Mutating a helical minibinder against a cyanobacterial DUF5340 protein

The target was a DUF5340 domain-containing protein from Cyanophyceae, possibly just one domain of it: MEPIPLPSPIHYELILQLLEKQTMTSVGNNQDLRNQVNQLIITLRKAASQQKRLEEACQVSSIVIDHRWSINHLPDKVDCS

The starting design was a 67-residue minibinder: SSEELALIILRNERKNMKAIARALKDVKKKAKSKKLKLIIKKIIKIVKKVIKEQKEAIKAVKKKMNQ

A model of the two together, with the target as the first chain:
Amino acid sequence: MEPIPLPSPIHYELILQLLEKQTMTSVGNNQDLRNQVNQLIITLRKAASQQKRLEEACQVSSIVIDHRWSINHLPDKVDCS
Amino acid sequence: SSEELALIILRNERKNMKAIARALKDVKKKAKSKKLKLIIKKIIKIVKKVIKEQKEAIKAVKKKMNQ
Repeated sequence: MEPIPLPSPIHYELILQLLEKQTMTSVGNNQDLRNQVNQLIITLRKAASQQKRLEEACQVSSIVIDHRWSINHLPDKVDCS
Repeated sequence: SSEELALIILRNERKNMKAIARALKDVKKKAKSKKLKLIIKKIIKIVKKVIKEQKEAIKAVKKKMNQ
């Protein structure tokens, strides 16, 4: 059975990291923007959970998944000697 | 079928990511600092790549369903 392509979950992790670490810090004391960024974070966590549930359902049904990595997020800077 | 369930979930996920992109553009418009605007622009680029990957996934699932 040929694998179903899906976005890699690392895309969600990267977006969340940018929102929580860089964006929230940069918004500062603007309460309206902070609320909007919090809503984005919540929505993204729900989306990541939904994809994880899809992947679990695929495993139960013996459907193979191929995670796609298209953002060219650079590899580990650790050579792991 | 399993492909039909996957298609339903993928379409919903893509709709959610498109909504996130729109909300990010709104936050960017309201942002006062260049630093914040640049951070949000970077995030939007990543979100758009996820949306593109989801579109390709939907096409692939549809193709398998027709075979």

The binder laid two helices against a mostly helical site. Its first helix followed the target from Leu54 past Ala47 and Leu40 to Leu33. Its second ran back from target Val27, along Leu19, Ile15 and His11, to the strand around Pro5 and Pro7. All structures here were models, and all effects on binding were computed from them rather than measured.

Each mutant was made from the template, meaning the best design up to that point, and was compared with it.

L24M changed a leucine in the binder's first helix that rested on target Leu40. Predicted binding was reduced. Methionine kept that contact and reached target Leu19, while binder Glu13 gained a hydrogen bond to target Tyr12 and binder Asn12 lost one to target Gln50. Leucine, being branched and less flexible, may have filled this hydrophobic spot at lower cost.

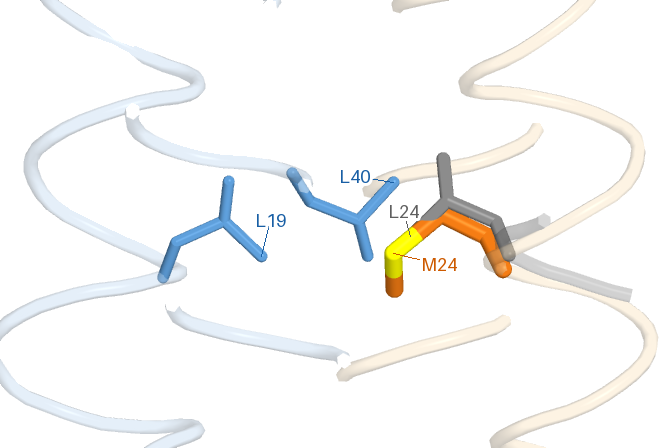
L24M beside target Leu19 and Leu40, with the old side chain in gray, the new one in orange and target residues in blue. In every panel, a dashed line is a polar contact in that particular model; the discussion ignores those that don't recur across predictions.

E13R reversed the charge of a first-helix glutamate that lay against target Ala47 and Gln50. This was expected to reduce affinity sharply. The model could not place the mutant with confidence, so there were no reliable contacts to read. Arginine's length or positive charge may have been hard to accommodate so close to the target helix.

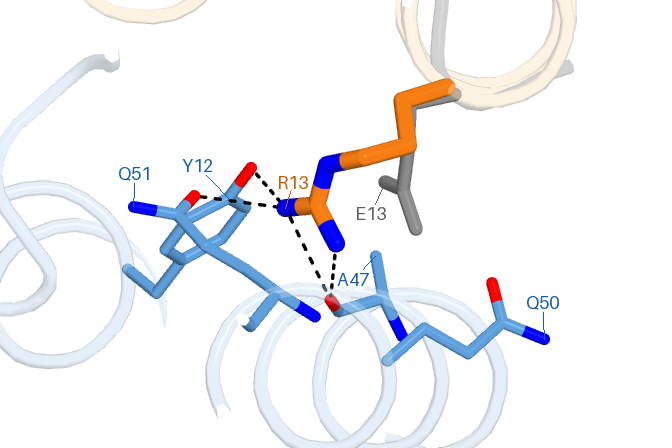
E13R with target Tyr12, Ala47, Gln50 and Gln51.

K49F put an aromatic ring in place of a second-helix lysine that touched target Ile71. Predicted affinity increased, and the mutant became the template. Phenylalanine settled against target His11, Arg68, Trp69 and Ser70. Binder Ile46 also picked up His11, although binder Glu53 lost its hydrogen bond to target Ser70. A flat, rigid ring probably covered this partly aromatic patch better than a mobile lysine could.

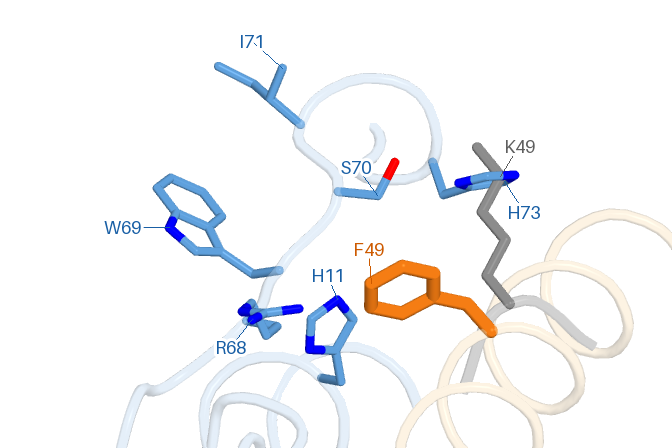
K49F among target His11, Arg68, Trp69, Ser70, Ile71 and His73.

L36H altered a leucine early in the second helix, where it sat on target Thr23, Ser26 and Val27. The mutant was a far poorer predicted binder, and its position on the target was uncertain. Histidine is polar and flat, so it was probably a poor substitute for an aliphatic side chain covering the methyl groups of threonine and valine.

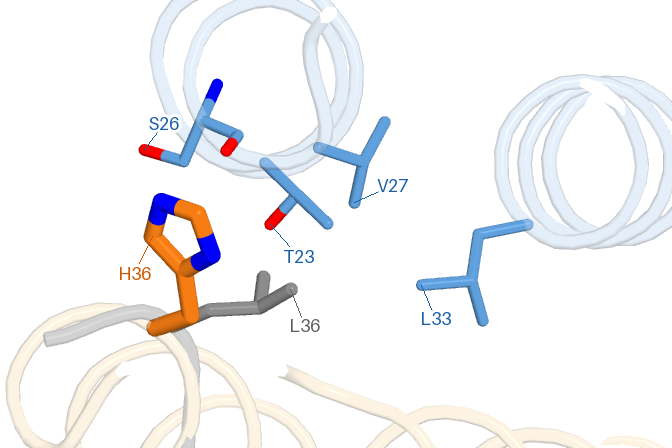
L36H near target Thr23, Ser26, Val27 and Leu33.

E53M replaced a second-helix glutamate that touched target Pro7 and formed a salt bridge with target Arg68. Predicted binding was essentially unchanged, so the glutamate stayed. Methionine leaned on both residues without the charge pairing. Binder Val50 lost contact with target His11, and binder Gln54 lost its hydrogen bond to target Tyr12. The salt bridge seemed dispensable, perhaps because nonpolar packing made up for it.

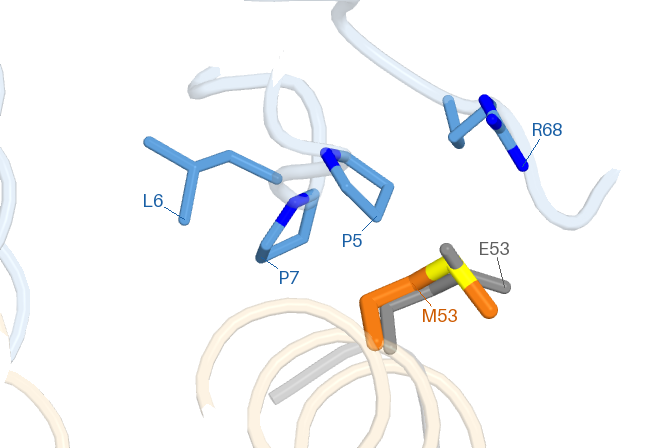
E53M with target Pro5, Leu6, Pro7 and Arg68.

K30Y changed a lysine near the end of the first helix that lay against target Leu33. Predicted affinity fell steeply. Tyrosine only grazed Leu33, suggesting that its stiff ring could not follow the surface as lysine had. The mutation also removed a positive charge near target Asp32, the lysine's salt-bridge partner in the starting model.

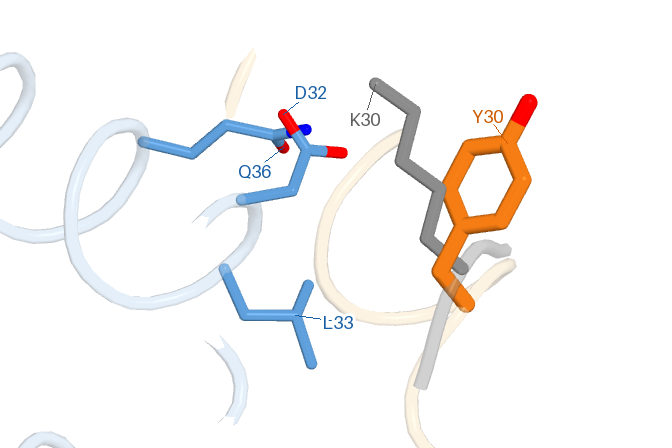
K30Y beside target Asp32, Leu33 and Gln36.

I39T put a smaller, more polar residue in the second helix, where isoleucine met target Gln22 and Thr23. Predicted affinity hardly moved, and the mutation was not kept. Threonine brushed those residues and target Leu18, while binder Val50 gained contact with target Tyr12. With such polar neighbors, the isoleucine may have been contributing little hydrophobic burial.

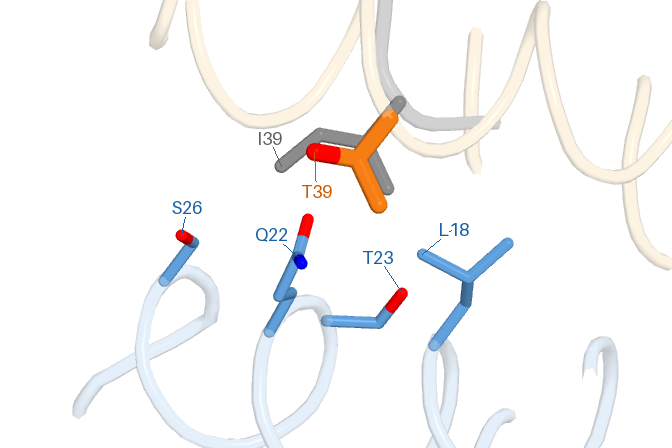
I39T with target Leu18, Gln22, Thr23 and Ser26.

E13I returned to binder Glu13, which in the current template lay on target Ala47, Gln50 and Gln51 and hydrogen-bonded to Tyr12 and the Gln51 backbone. The mutation was expected to enhance affinity, and it joined K49F in the template. Isoleucine gave up the hydrogen bonds but kept the packing. New contacts also formed between binder Asn16 and target Thr43, binder Met17 and target Ala47, and binder Val50 and target Tyr12. Taken with the arginine result, this suggested a sheltered position where a compact nonpolar side chain avoided the cost of burying a charge.

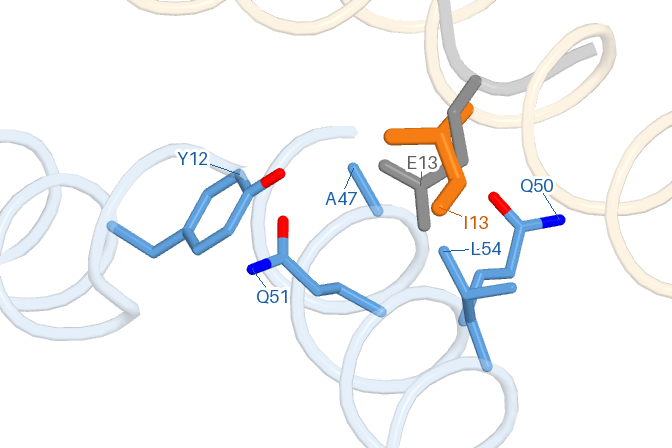
E13I among target Tyr12, Ala47, Gln50, Gln51 and Leu54.

A60V enlarged an alanine late in the second helix that only skimmed target Ile4 and Pro5. The mutant was neither a better nor a poorer predicted binder, and alanine was retained. Valine sat more firmly on Pro5, but this small extra contact at the rim apparently added little.

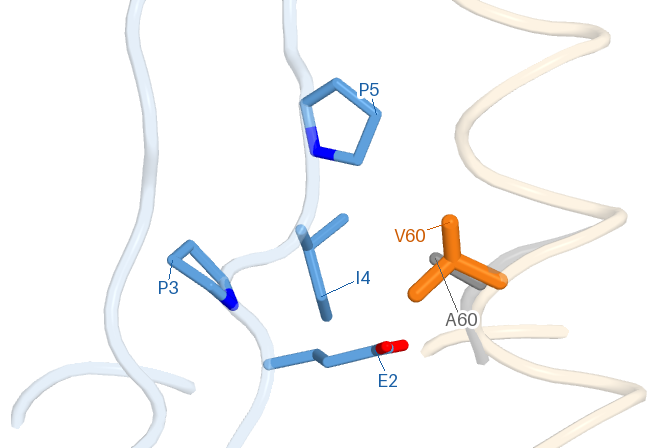
A60V next to target Glu2, Pro3, Ile4 and Pro5.

K64A shortened a lysine near the binder's C-terminus that hydrogen-bonded to the backbone of target Glu2. Predicted binding stayed about level, leaving the template as it was. Alanine touched target Met1 instead. A hydrogen bond between a flexible side chain and a chain end competes with water, which may explain why it was not missed.

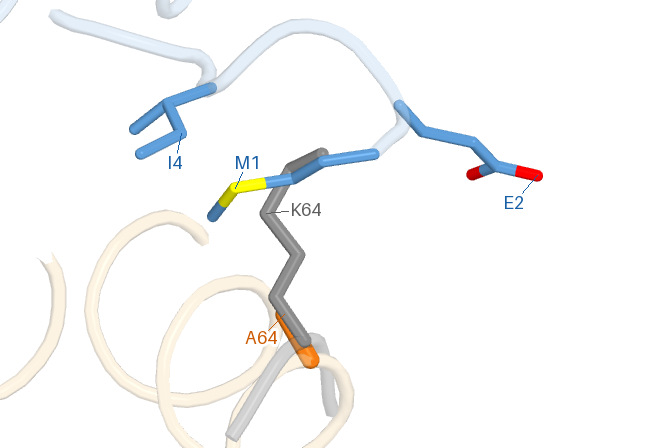
K64A with target Met1, Glu2 and Ile4.

V27I added a carbon to a first-helix valine that contacted target Gln36. No real change in affinity was predicted, and valine stayed. Isoleucine also reached target Leu33 and Leu40, but binder Lys30 lost a hydrogen bond to Gln36 and binder Leu36 slipped off target Thr23. The gains and losses may have canceled.

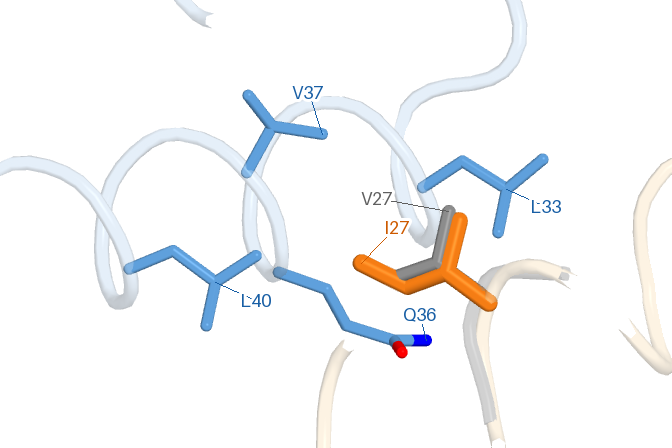
V27I near target Leu33, Gln36, Val37 and Leu40.

I43N introduced an amide midway along the second helix, where isoleucine nestled against target Leu18 and Leu19. The mutant was expected to be a weaker binder. Asparagine still touched both leucines, and binder Val47 gained contact with target Ile15. The likely problem was chemical: leucine side chains offer an amide no hydrogen bonds to replace those it makes with water.

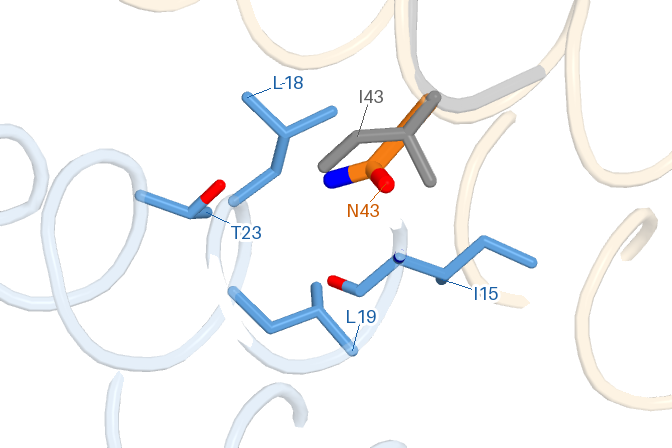
I43N with target Ile15, Leu18, Leu19 and Thr23.

K45S trimmed a second-helix lysine that had no consistent contact with the target. Predicted binding was much the same, and the mutation was set aside. Serine found no lasting partner either, as would be expected at a position facing mostly solvent.

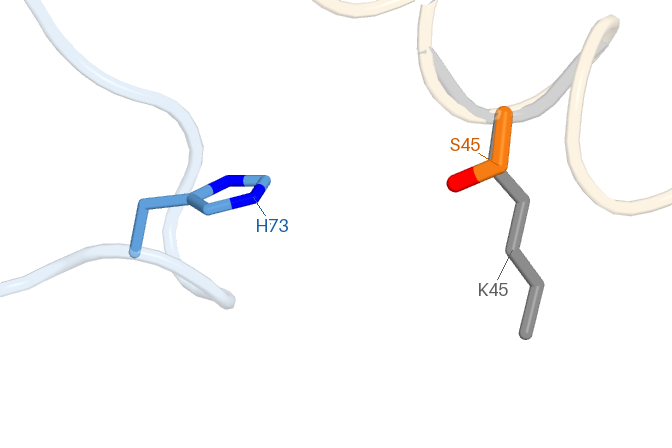
K45S with target His73.

A57R placed a long, charged side chain in the second helix, where alanine lightly touched target Ile4, Pro5 and Leu6. Predicted affinity decreased greatly. Arginine lay on Pro5, and contacts shifted well beyond it. Binder Leu10, Ile13 and Met17 lost target Leu54, Gln50 and Ala47, respectively, while binder Asn12 gained a hydrogen bond to Gln50 and binder Gln54 met target Pro7. The extra bulk probably nudged the binder out of its seat.

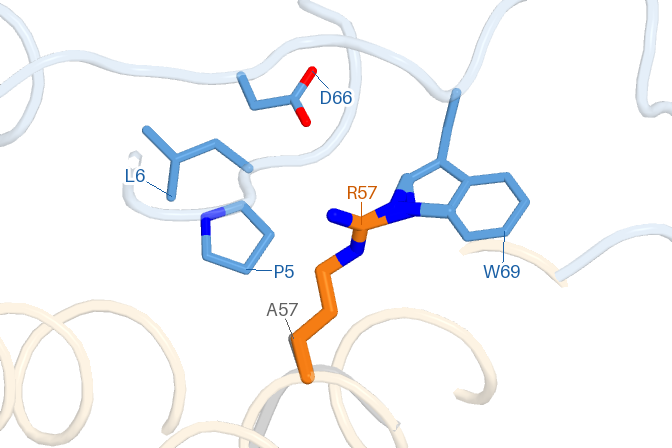
A57R with target Pro5, Leu6, Asp66 and Trp69, the old binder overlaid on the new pose.

S33G removed a side chain in the loop between the binder's helices, where serine just brushed target Ser26. This left predicted affinity about where it was, and serine remained. Glycine made no persistent contact, so the original touch had probably mattered little.

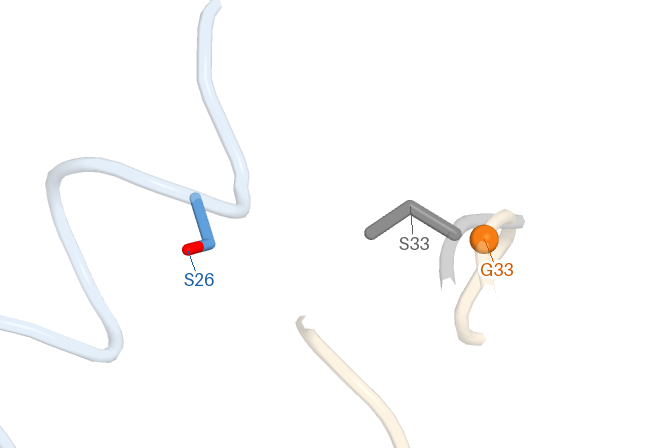
S33G beside target Ser26.

V47Y swapped a second-helix valine, in light contact with target Ile15, for a large aromatic residue. The mutant was expected to be a much weaker binder. Tyrosine still only grazed Ile15, while binder Gln54 gained target Pro7 and binder Lys30 lost its hydrogen bond to target Gln36. These contacts did not explain so large a drop, though the ring may have crowded the binder's own helices.

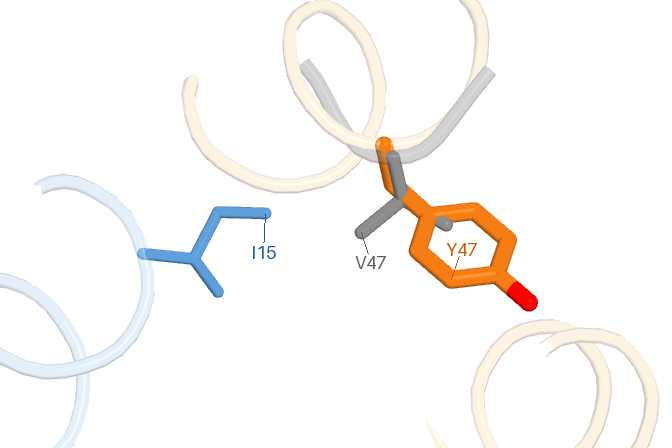
V47Y next to target Ile15.

L10Y changed a first-helix leucine that rested on target Leu54. Predicted binding was severely reduced. Tyrosine touched both Leu54 and target Leu6, and binder Lys64 lost its hydrogen bond to the target Glu2 backbone. Since K64A had shed that bond harmlessly, a likelier cause was the fit of a bulky, hydroxyl-tipped ring between leucines.

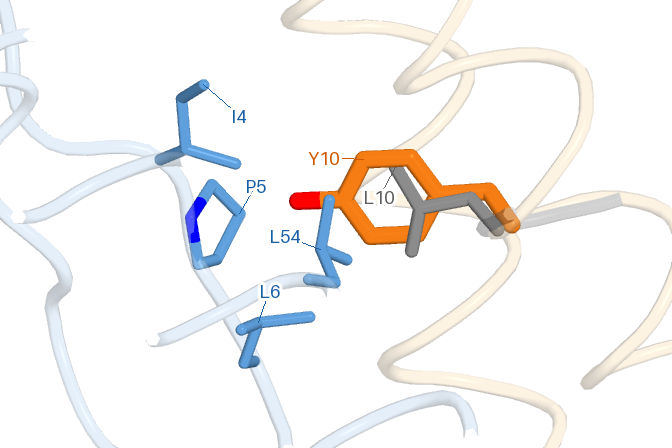
L10Y among target Ile4, Pro5, Leu6 and Leu54.

K45R revisited binder Lys45, still without a regular partner on the target, and preserved its charge. Predicted affinity was effectively unchanged, so lysine stayed. Like serine, arginine formed no stable contact, which again pointed to a position outside the interface.

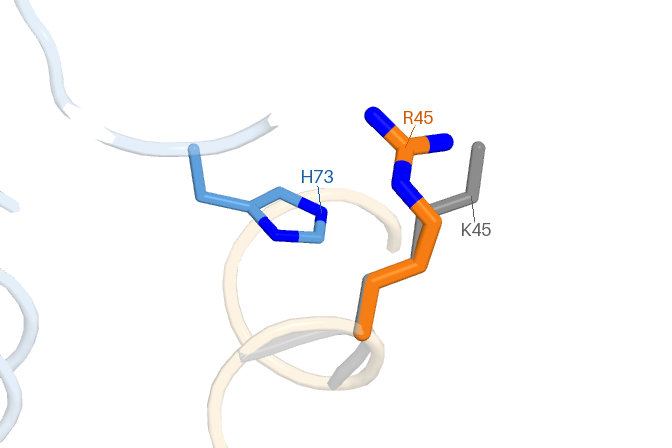
K45R with target His73.

I9L moved the branch point of a first-helix side chain that touched target Gln50 and Leu54. The mutant was a comparable predicted binder and was not carried forward. Leucine kept only Leu54. Binder Ile13 gained that same residue and binder Gln54 gained target Pro7, while binder Leu36 lost target Thr23. Either isomer seemed able to cover this spot.

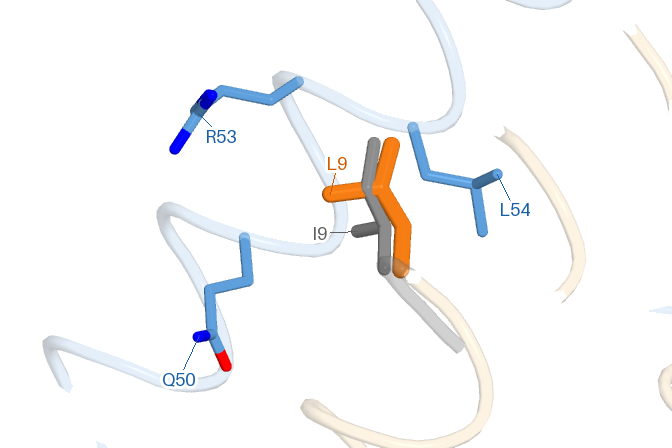
I9L near target Gln50, Arg53 and Leu54.

The best design overall carried E13I and K49F. It had a confidently modeled interface and was a far better predicted binder than the starting design.

Its sequence was: SSEELALIILRNIRKNMKAIARALKDVKKKAKSKKLKLIIKKIIKIVKFVIKEQKEAIKAVKKKMNQ

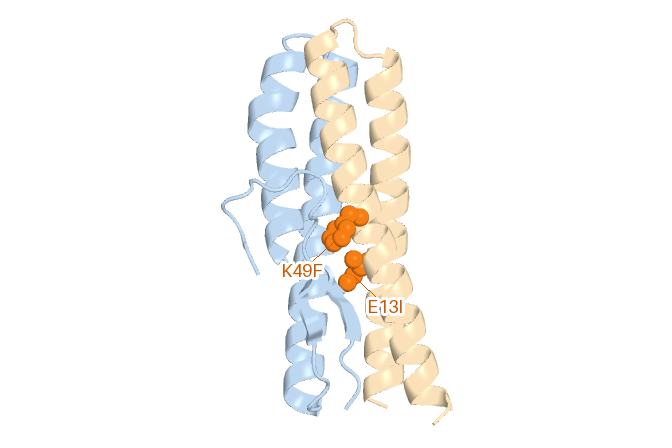
The whole final complex, with the target in pale blue, the binder in pale orange and the side chains changed by E13I and K49F as orange spheres.

For this target, the predictions favored well-fitted nonpolar side chains along both binder helices. On the first, that meant leucine at position 10 against target Leu54, isoleucine at 13 against target Ala47, Gln50 and Gln51, and leucine at 24 against target Leu40. On the second, it meant leucine at 36 on target Thr23 and Val27, isoleucine at 43 on target Leu18 and Leu19, and phenylalanine at 49 beside target His11 and Trp69. Lysine was preferred to tyrosine at binder position 30. Binder Met17, Ile20, Ile46 and Val50 also lined the interface, but were never varied.

The predictions disfavored polar replacements at binder positions 36 and 43, arginine at 13, and extra bulk at 10, 47 and 57, where leucine, valine and alanine fared much better. Positions 9, 27, 33, 39, 45, 53, 60 and 64 tolerated the substitutions tried. Touching more of the target was not enough to raise predicted affinity, which seemed to depend on matching each side chain's shape and polarity to the surface beneath it.